# Shaping a nanobody against an EfeO-type cupredoxin-like domain

The target is an EfeO-type cupredoxin-like domain-containing protein from an Actinomycetota bacterium, and the sequence used may be just one domain of it. The binder is a nanobody.

Target sequence: MFFVATRATLNISSTAFDKSRIVIARNGVLTIRNADRKPYVLTIGATPLTVRAKSSASLRLPQKGTFSIVCAKWPSLVATVVVK

Starting nanobody: QVQLQESGGGLVQSGGSLRLSCAASRNVSSFYLMGWYRQAPGNQRELVASIIGSGSTSYVDSVKGRFTISRDIAENTVYLQMNSLNPEDTAVYYCKGIIISNGEVNQYWGKGTQVTVSS

Structure prediction before any mutation:
Amino acid sequence: MFFVATRATLNISSTAFDKSRIVIARNGVLTIRNADRKPYVLTIGATPLTVRAKSSASLRLPQKGTFSIVCAKWPSLVATVVVK
Amino acid sequence: QVQLQESGGGLVQSGGSLRLSCAASRNVSSFYLMGWYRQAPGNQRELVASIIGSGSTSYVDSVKGRFTISRDIAENTVYLQMNSLNPEDTAVYYCKGIIISNGEVNQYWGKGTQVTVSS
Repeated sequence: MFFVATRATLNISSTAFDKSRIVIARNGVLTIRNADRKPYVLTIGATPLTVRAKSSASLRLPQKGTFSIVCAKWPSLVATVVVK
Repeated sequence: QVQLQESGGGLVQSGGSLRLSCAASRNVSSFYLMGWYRQAPGNQRELVASIIGSGSTSYVDSVKGRFTISRDIAENTVYLQMNSLNPEDTAVYYCKGIIISNGEVNQYWGKGTQVTVSS
């Protein structure tokens, strides 16, 4: 049996995530914290999420799967979330 | 105005295959993301698969290994190849597109196509 976090955080600084892969429980809440002075429009799976400069945004992930976290404007801003 | 039209739905026996198509009124390469959702009676609309501009794909676990999302830029179409279908796949399937313009996120949906899988 494995413990899977119900809350997880990805941090953005210098146009990059602090982790390339994160695992979260089904219906868990993923928080994106943006330390940069520019906003980012991300998609997580097929759900858009705007994270303002120097701010945070959160998203509940209701479906099990493996999803890309990407930003169209900044290709270096890429990660994967695994929802178990 | 952006329009998405689904086709290819129908009735199929368990174990069978269907290929859904989503024709876009705008070049599919101009979409930041395109995807397929489905909604069974009594359930919320749920993601099935998505594809972004780079060609990278995402799938929910329930369809992984059985469904393949792809696009054909020349045909201006996104596809969902559905293999090894079972009755739990019965739903209305919707095409979704996302365009990001001037920092604005615009989401577009098709009207849906029915897929029915008999046992």

The site combines strand residues, including the target's Val41, Thr43, Pro48, Phe67, Ser68 and Val70, with loop residues such as Ala46, Gln63, Lys64 and Ala72. The nanobody meets it with its framework and all three CDR loops. Numbering runs sequentially along each chain, without an antibody scheme.

All structures and binding outcomes here are computational estimates, and none has been measured. Each variant is built from the best design so far, the incumbent, and compared with it. Mutations are always in the nanobody, and target residues are identified as such.

## CDR3 and CDR2 over the target's strands

The first mutation is Val105→Pro, at a CDR3 residue resting against target Pro48. Applied to this binder, it is predicted to yield a looser binder, so the starting design stays. Proline keeps that contact and also reaches target Val41. The contacts do not explain the loss, though proline's restricted backbone may carry a cost.

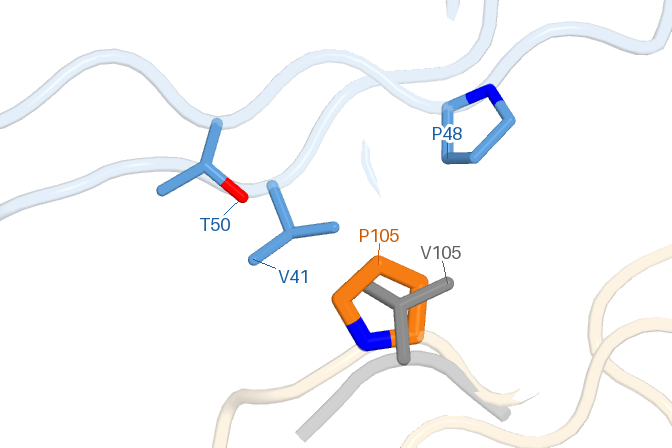
Val105→Pro near target Val41, Pro48 and Thr50, with the old side chain gray, the new one orange and target residues blue. Dashes in these pictures mark polar contacts in a single prediction; a bond that most other predictions lack is treated as absent in the text.

Next, Ile52→Leu comes with Ile98→Val. Ile52 in CDR2 lies against target Val70, and Ile98 in CDR3 against target Pro48. The pair appears to impair predicted binding severely. No reliable complex emerges. Both swaps stay hydrophobic, so shape may matter, but neither can be blamed individually.

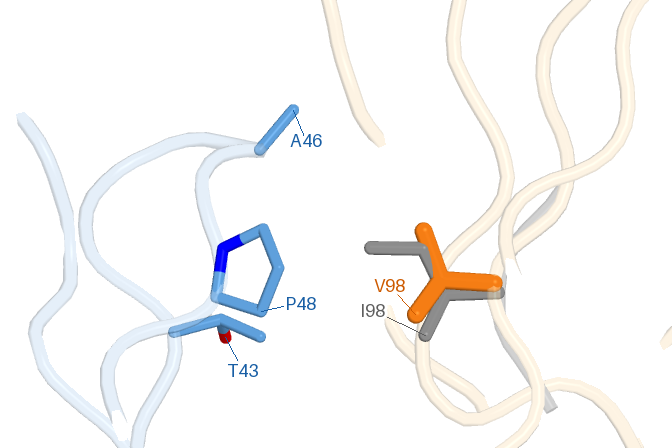
Ile98→Val, overlaid on the earlier pose, with target Thr43, Ala46 and Pro48.

Tyr59→His changes a CDR2 residue that grazes target Gly65, Thr66 and Phe67, while Ile98→Tyr again replaces a partner of target Pro48. In this binder, the combination sharply reduces predicted binding. The variant cannot be placed with confidence. Tyrosine may be too bulky at 98, although histidine could equally be responsible.

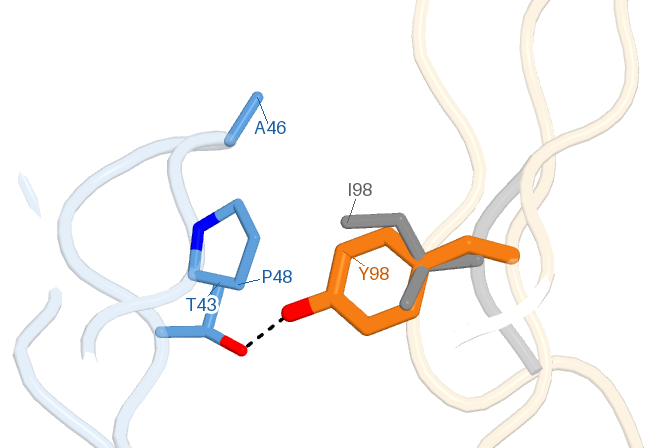
Ile98→Tyr with target Thr43, Ala46 and Pro48.

Ile52→Phe, at the contact with target Val70, is now paired with Val105→Pro, beside target Pro48. Under these mutations, predicted affinity goes up, and the variant becomes the incumbent. Phe52 covers target Val70 and Ala72, while Pro105 touches target Val41 and Pro48. Elsewhere, the nanobody's Ser50 meets target Ala46, and its Thr57 backbone and Lys64 hydrogen-bond to target Ser68 and Thr66, respectively. Tyr32 loses its bond to the target's Ala72 backbone. Since proline alone fared worse, phenylalanine makes the difference here, probably by covering more nonpolar surface.

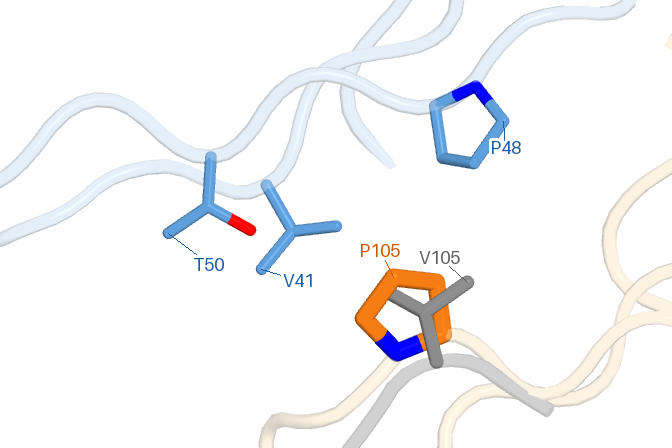
Val105→Pro with target Val41, Pro48 and Thr50.

## CDR1 and the neighboring loops

Leu33→Trp, Phe52→Leu and Tyr59→Arg arrive together. Leu33 touches target Thr43 and Ala46, Phe52 covers target Val70 and Ala72, and Tyr59 shares a backbone hydrogen bond with target Thr66. If these mutations are made, predicted binding is far poorer. There is no dependable pose to inspect. Crowding by tryptophan and loss of the ring at 52 are both plausible causes.

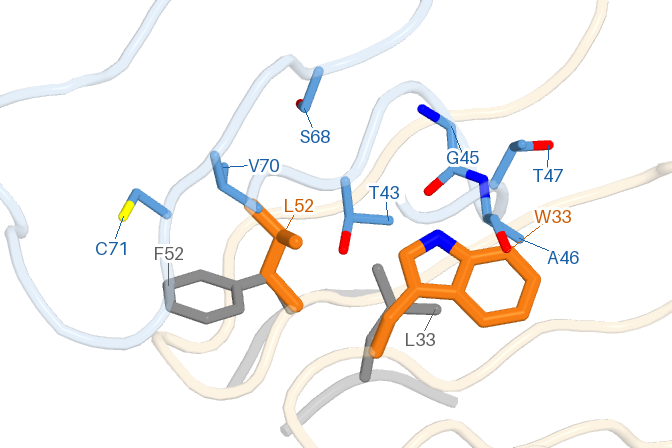
Leu33→Trp and Phe52→Leu, overlaid on the earlier pose, near target Thr43, Ala46 and Val70.

Ser30→Gly removes a CDR1 side chain with no lasting target contact. Built from the incumbent, this variant is predicted to be much the weaker binder. Its placement becomes uncertain, which direct contacts cannot explain. Glycine's flexibility might unsettle the loop that presents Tyr32 and Leu33.

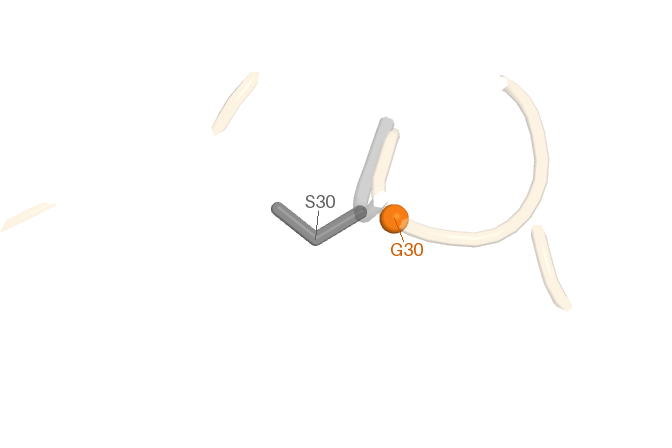
Ser30→Gly, with no target residue close enough to draw.

Leu33→Lys, Thr57→Met and Gly103→Asn span all three loops. Leu33 sits against target Thr43 and Ala46, Thr57's backbone bonds to target Ser68, and Gly103 brushes target Val41. Together they are predicted to yield a far looser binder. The model settles on no clear arrangement. Burying lysine's charge at 33 could be costly, but that mutation is not isolated.

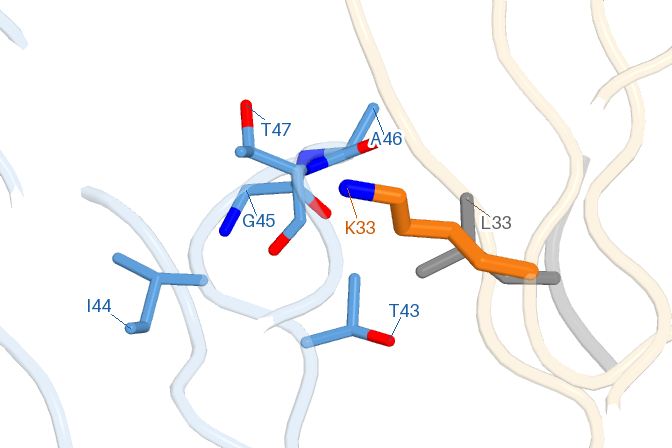
Leu33→Lys, overlaid on the earlier pose, with target Thr43 through Thr47.

## Along CDR3

Asn106→Ala trims a residue that has no persistent partner on the target. It appears to impair predicted binding greatly. No trustworthy complex results. With no direct contact at stake, the effect may run through the conformation of CDR3.

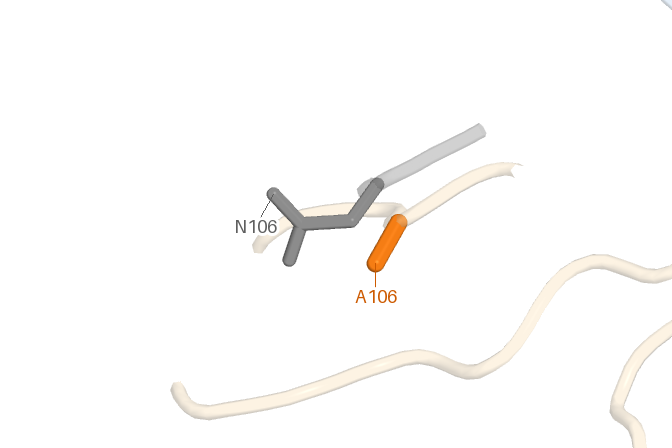
Asn106→Ala, with no target residue in drawing range.

Asn106→Ala returns alongside Ile98→Leu and Gly103→Ser, whose original residues touch target Pro48 and skim target Val41, respectively. In this binder, the trio boosts predicted binding, and all three mutations are carried forward. Leu98 keeps the contact with target Pro48, Ser103 lightly meets target Val41 and Thr50, and Ala106 stays clear.

The surrounding interface shifts too. The nanobody's Glu46, Leu47 and Ile100 gain contacts with target Gln63, Ala46 and Val41, respectively. Tyr32 loses its hydrogen bond to target Thr43, Leu33 leaves that same residue, and Tyr37 leaves target Ala46. Ala106 evidently depends on its context, perhaps because these mutations reshape the loop jointly.

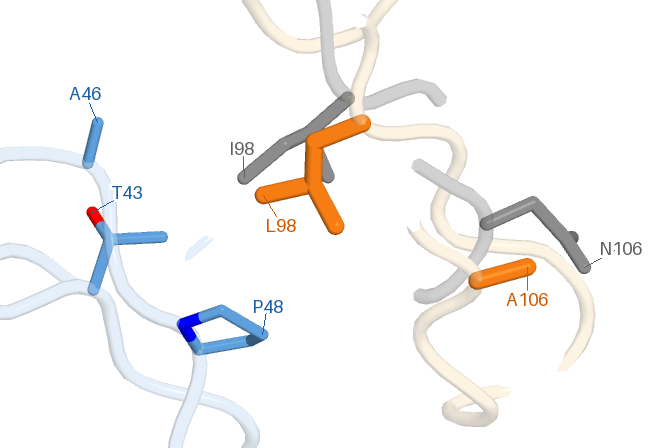
Ile98→Leu and Asn106→Ala, with target Thr43, Ala46 and Pro48.

## The CDR2 turn and strand

Gly55→Lys adds a long, charged side chain where glycine makes no regular target contact. Under this mutation, predicted affinity rises, giving a new incumbent. Lys55 does not engage the target either. However, Leu33 regains target Thr43, Tyr37 regains target Ala46, and Ser50 hydrogen-bonds to the target's Gly45 backbone, while the newly acquired contacts of Glu46 and Leu47 disappear. The benefit seems indirect, possibly a change in how CDR2 sits.

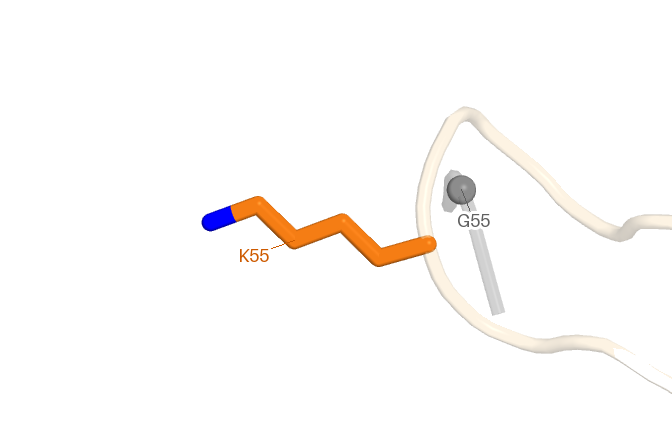
Gly55→Lys, with the old binder overlaid on the new pose and no target residue near enough to draw.

Gly53→Arg and Asn102→Gly both alter residues without a consistent target contact. If both are made, binding is expected to be much poorer. Arg53 finds no partner, and Gly102 only grazes target Val41. Leu33 loses target Thr43, and the hydrogen bonds from Ser50 to target Gly45 and Thr57 to target Ser68 vanish. Glu46 and Leu47 again touch target Gln63 and Ala46, suggesting that the nanobody has shifted.

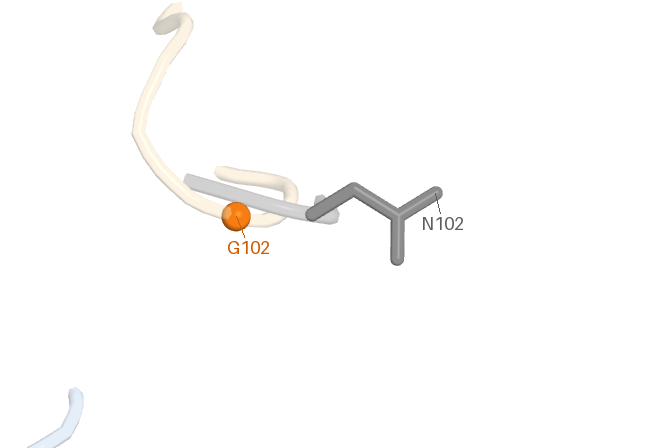
Asn102→Gly, with no target residue close enough to show.

Ser58→Arg is combined with Leu98→Val and Ile100→Leu. Ser58 lies against target Phe67 and bonds to the target's Ser68 backbone. Leu98 now just brushes target Thr43 and Pro48, while Ile100 contacts target Val41 and Ala72. This variant is predicted to be by far the weaker binder. Its pose is unresolved. Arginine may not fit against the target strand, though the CDR3 mutations could contribute.

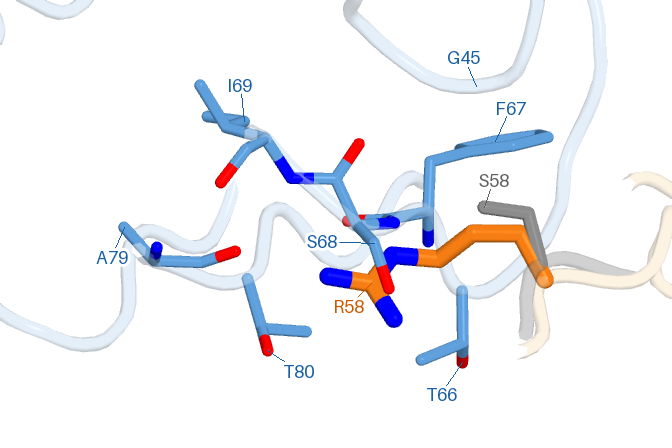
Ser58→Arg, overlaid on the earlier pose, near target Thr66, Phe67 and Ser68.

Ser50→Gly comes with Thr57→Ile. Ser50 bonds to the target's Gly45 backbone and touches target Ala46, and Thr57's backbone bonds to target Ser68. Applied here, the pair is predicted to yield a much looser binder. No convincing complex forms. Both hydroxyls are gone, and the one at 50 may matter for its bond, but the effects cannot be separated.

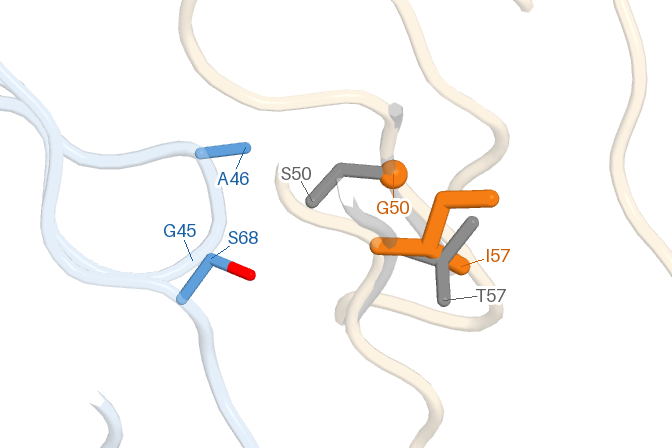
Ser50→Gly and Thr57→Ile, overlaid on the earlier pose, with target Gly45, Ala46 and Ser68.

Gly53→Arg is now made alone, replacing a glycine that stands clear of the target. It appears to impair predicted binding severely. Arginine again makes no lasting contact, and the same rearrangement follows: Leu33, Ser50 and Thr57 lose interactions while Glu46 and Leu47 gain them. Arg53 is therefore sufficient for that shift. The turn may need glycine's backbone freedom or small size.

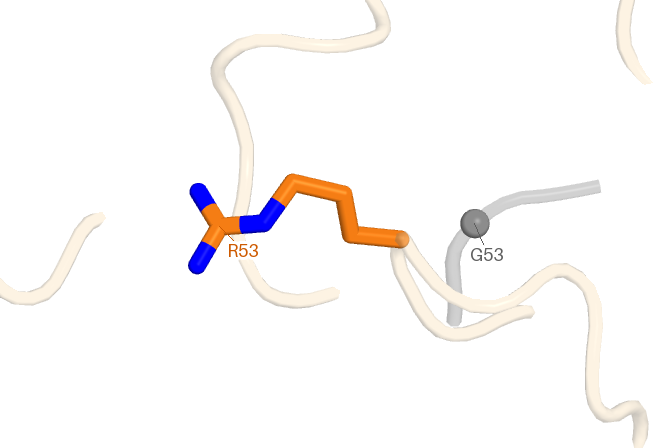
Gly53→Arg, with the old binder overlaid on the new pose and no target residue within drawing range.

Ser50→His, Ser58→Lys and Lys96→Arg each replace a residue that hydrogen-bonds to the target's backbone, at Gly45, Ser68 and Ala46, respectively. In this binder, they greatly reduce predicted binding. The model cannot seat the variant reliably. Every replacement is larger, and each could disturb the spacing these bonds need.

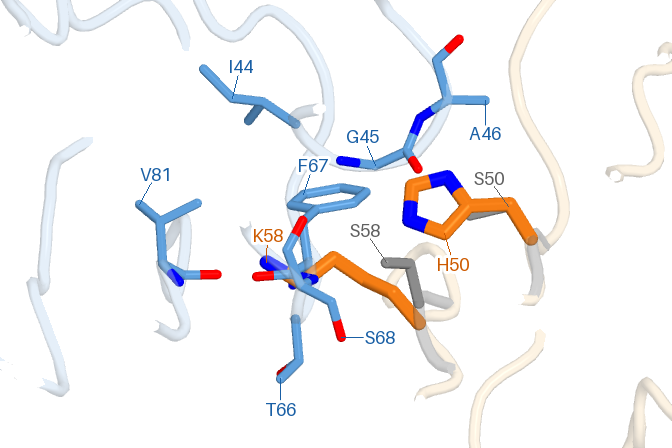
Ser58→Lys and Ser50→His, overlaid on the earlier pose, near target Gly45, Ala46, Phe67 and Ser68.

Ser58→Thr adds just a methyl group to the serine beside target Phe67 and Ser68. Under this mutation, predicted affinity drops steeply. No well-defined pose remains, although the hydroxyl is retained. The position probably has very little spare room, which also fits the results with arginine and lysine.

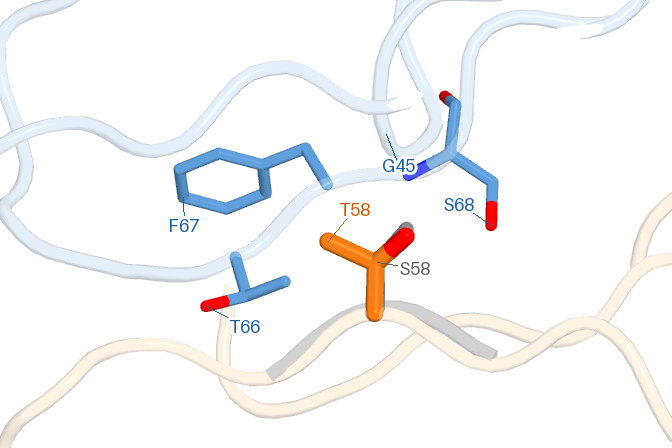
Ser58→Thr, overlaid on the earlier pose, with target Gly45, Thr66, Phe67 and Ser68.

## Around the target's Gly45 and Ala72 loops

Ser50→Arg replaces the small residue facing target Gly45 and Ala46. If this mutation is made, binding is expected to be far poorer. The complex is no longer modelled convincingly. Arginine can donate hydrogen bonds, but its length and charge probably suit this close approach to the target's backbone poorly.

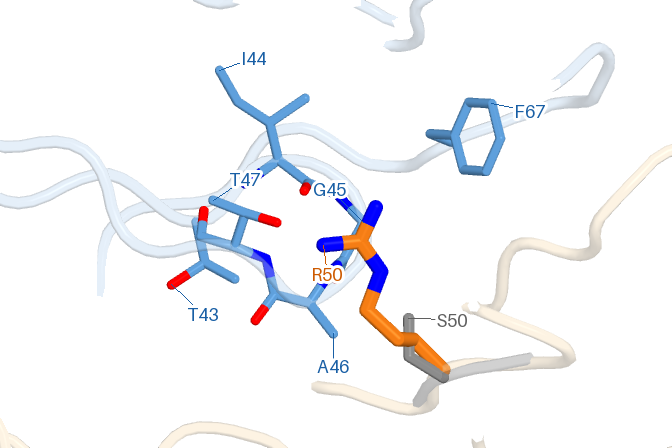
Ser50→Arg, overlaid on the earlier pose, near target Thr43, Gly45, Ala46 and Phe67.

Tyr32→Phe removes the hydroxyl from a CDR1 residue that lies against target Cys71 and Ala72 and hydrogen-bonds to the latter's backbone. This variant is predicted to be neither appreciably stronger nor weaker, so the incumbent keeps tyrosine. Phe32 lacks the bond but touches target Thr43, Val70, Cys71 and Ala72. Broader ring contact may make up for the missing hydroxyl.

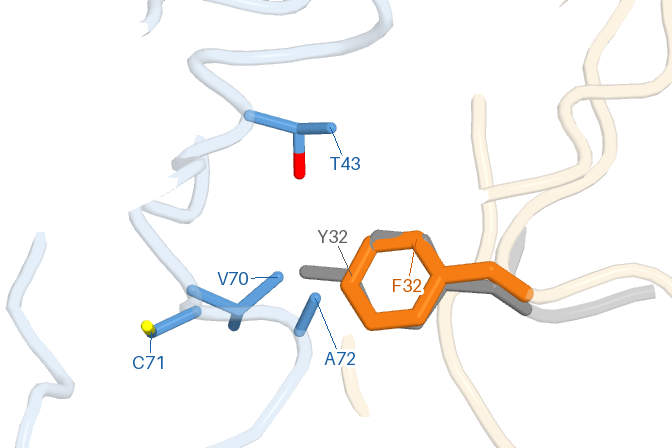
Tyr32→Phe with target Thr43, Val70, Cys71 and Ala72.

Ser50→Ala, Thr57→Val and Tyr59→Arg change residues that hydrogen-bond to target Gly45, Ser68 and Thr66, respectively, the latter two through their own backbones. Together they are predicted to yield a far looser binder. None of the replacements holds a stable target contact. Leu33 also loses target Thr43, and the nanobody's Lys64 loses its bond to target Thr66. CDR2 seems to disengage, suggesting that even backbone bonds depend on side chains, though no single mutation can be blamed.

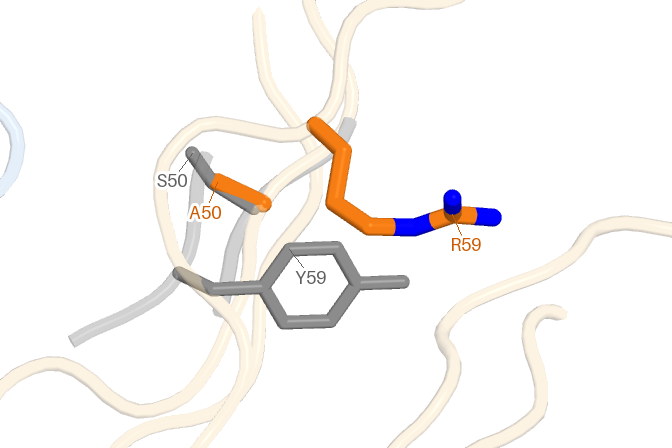
Tyr59→Arg and Ser50→Ala, with the old binder overlaid on the new pose and no target residue close enough to draw.

## The whole interface

The best design overall carries Ile52→Phe, Gly55→Lys, Ile98→Leu, Gly103→Ser, Val105→Pro and Asn106→Ala. It is predicted to bind far better than the starting nanobody, with a confidently modelled interface.

Final nanobody: QVQLQESGGGLVQSGGSLRLSCAASRNVSSFYLMGWYRQAPGNQRELVASIFGSKSTSYVDSVKGRFTISRDIAENTVYLQMNSLNPEDTAVYYCKGLIISNSEPAQYWGKGTQVTVSS

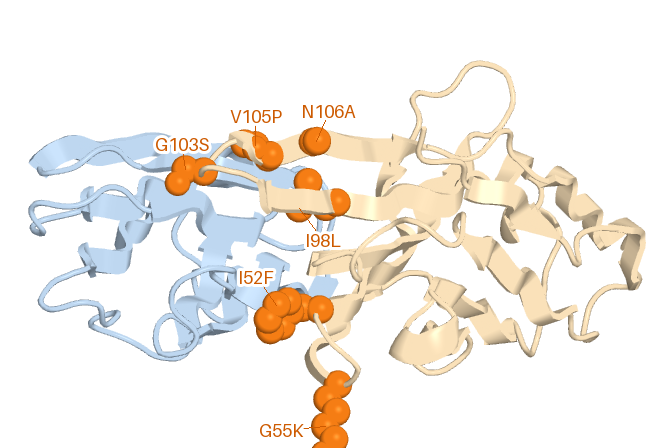
The final complex, with the target pale blue, the binder pale orange and side chains that differ from the start as orange spheres.

The predictions favor nonpolar cover for the target's exposed strands and adjoining loop. That means aromatic rings at binder positions 52, over target Val70, and 32, beside target Cys71 and Ala72. Ile100 and Pro105 cover target Val41, with Pro105 also meeting target Pro48, although proline has no demonstrated benefit alone. Leu33 and Tyr37 lie against target Ala46, and Leu47 and Val60 against target Phe67.

They also favor close hydrogen bonding to the target's backbone. Small serines at 50 and 58 reach target Gly45 and Ser68, and Lys96 reaches target Ala46. The backbones of Thr57, Tyr59 and Asp61 extend the seam along target Ser68, Thr66 and Lys64.

Away from direct contact, the predictions prefer Ser30, Gly53 and Lys55, and support Ala106 only together with Leu98 and Ser103. They argue against extra bulk at 50 or 58, arginine at 53 and glycine at 30. Large or charged residues at 33, leucine at 52 and valine or tyrosine at 98 also look unpromising, though these appear only in combinations.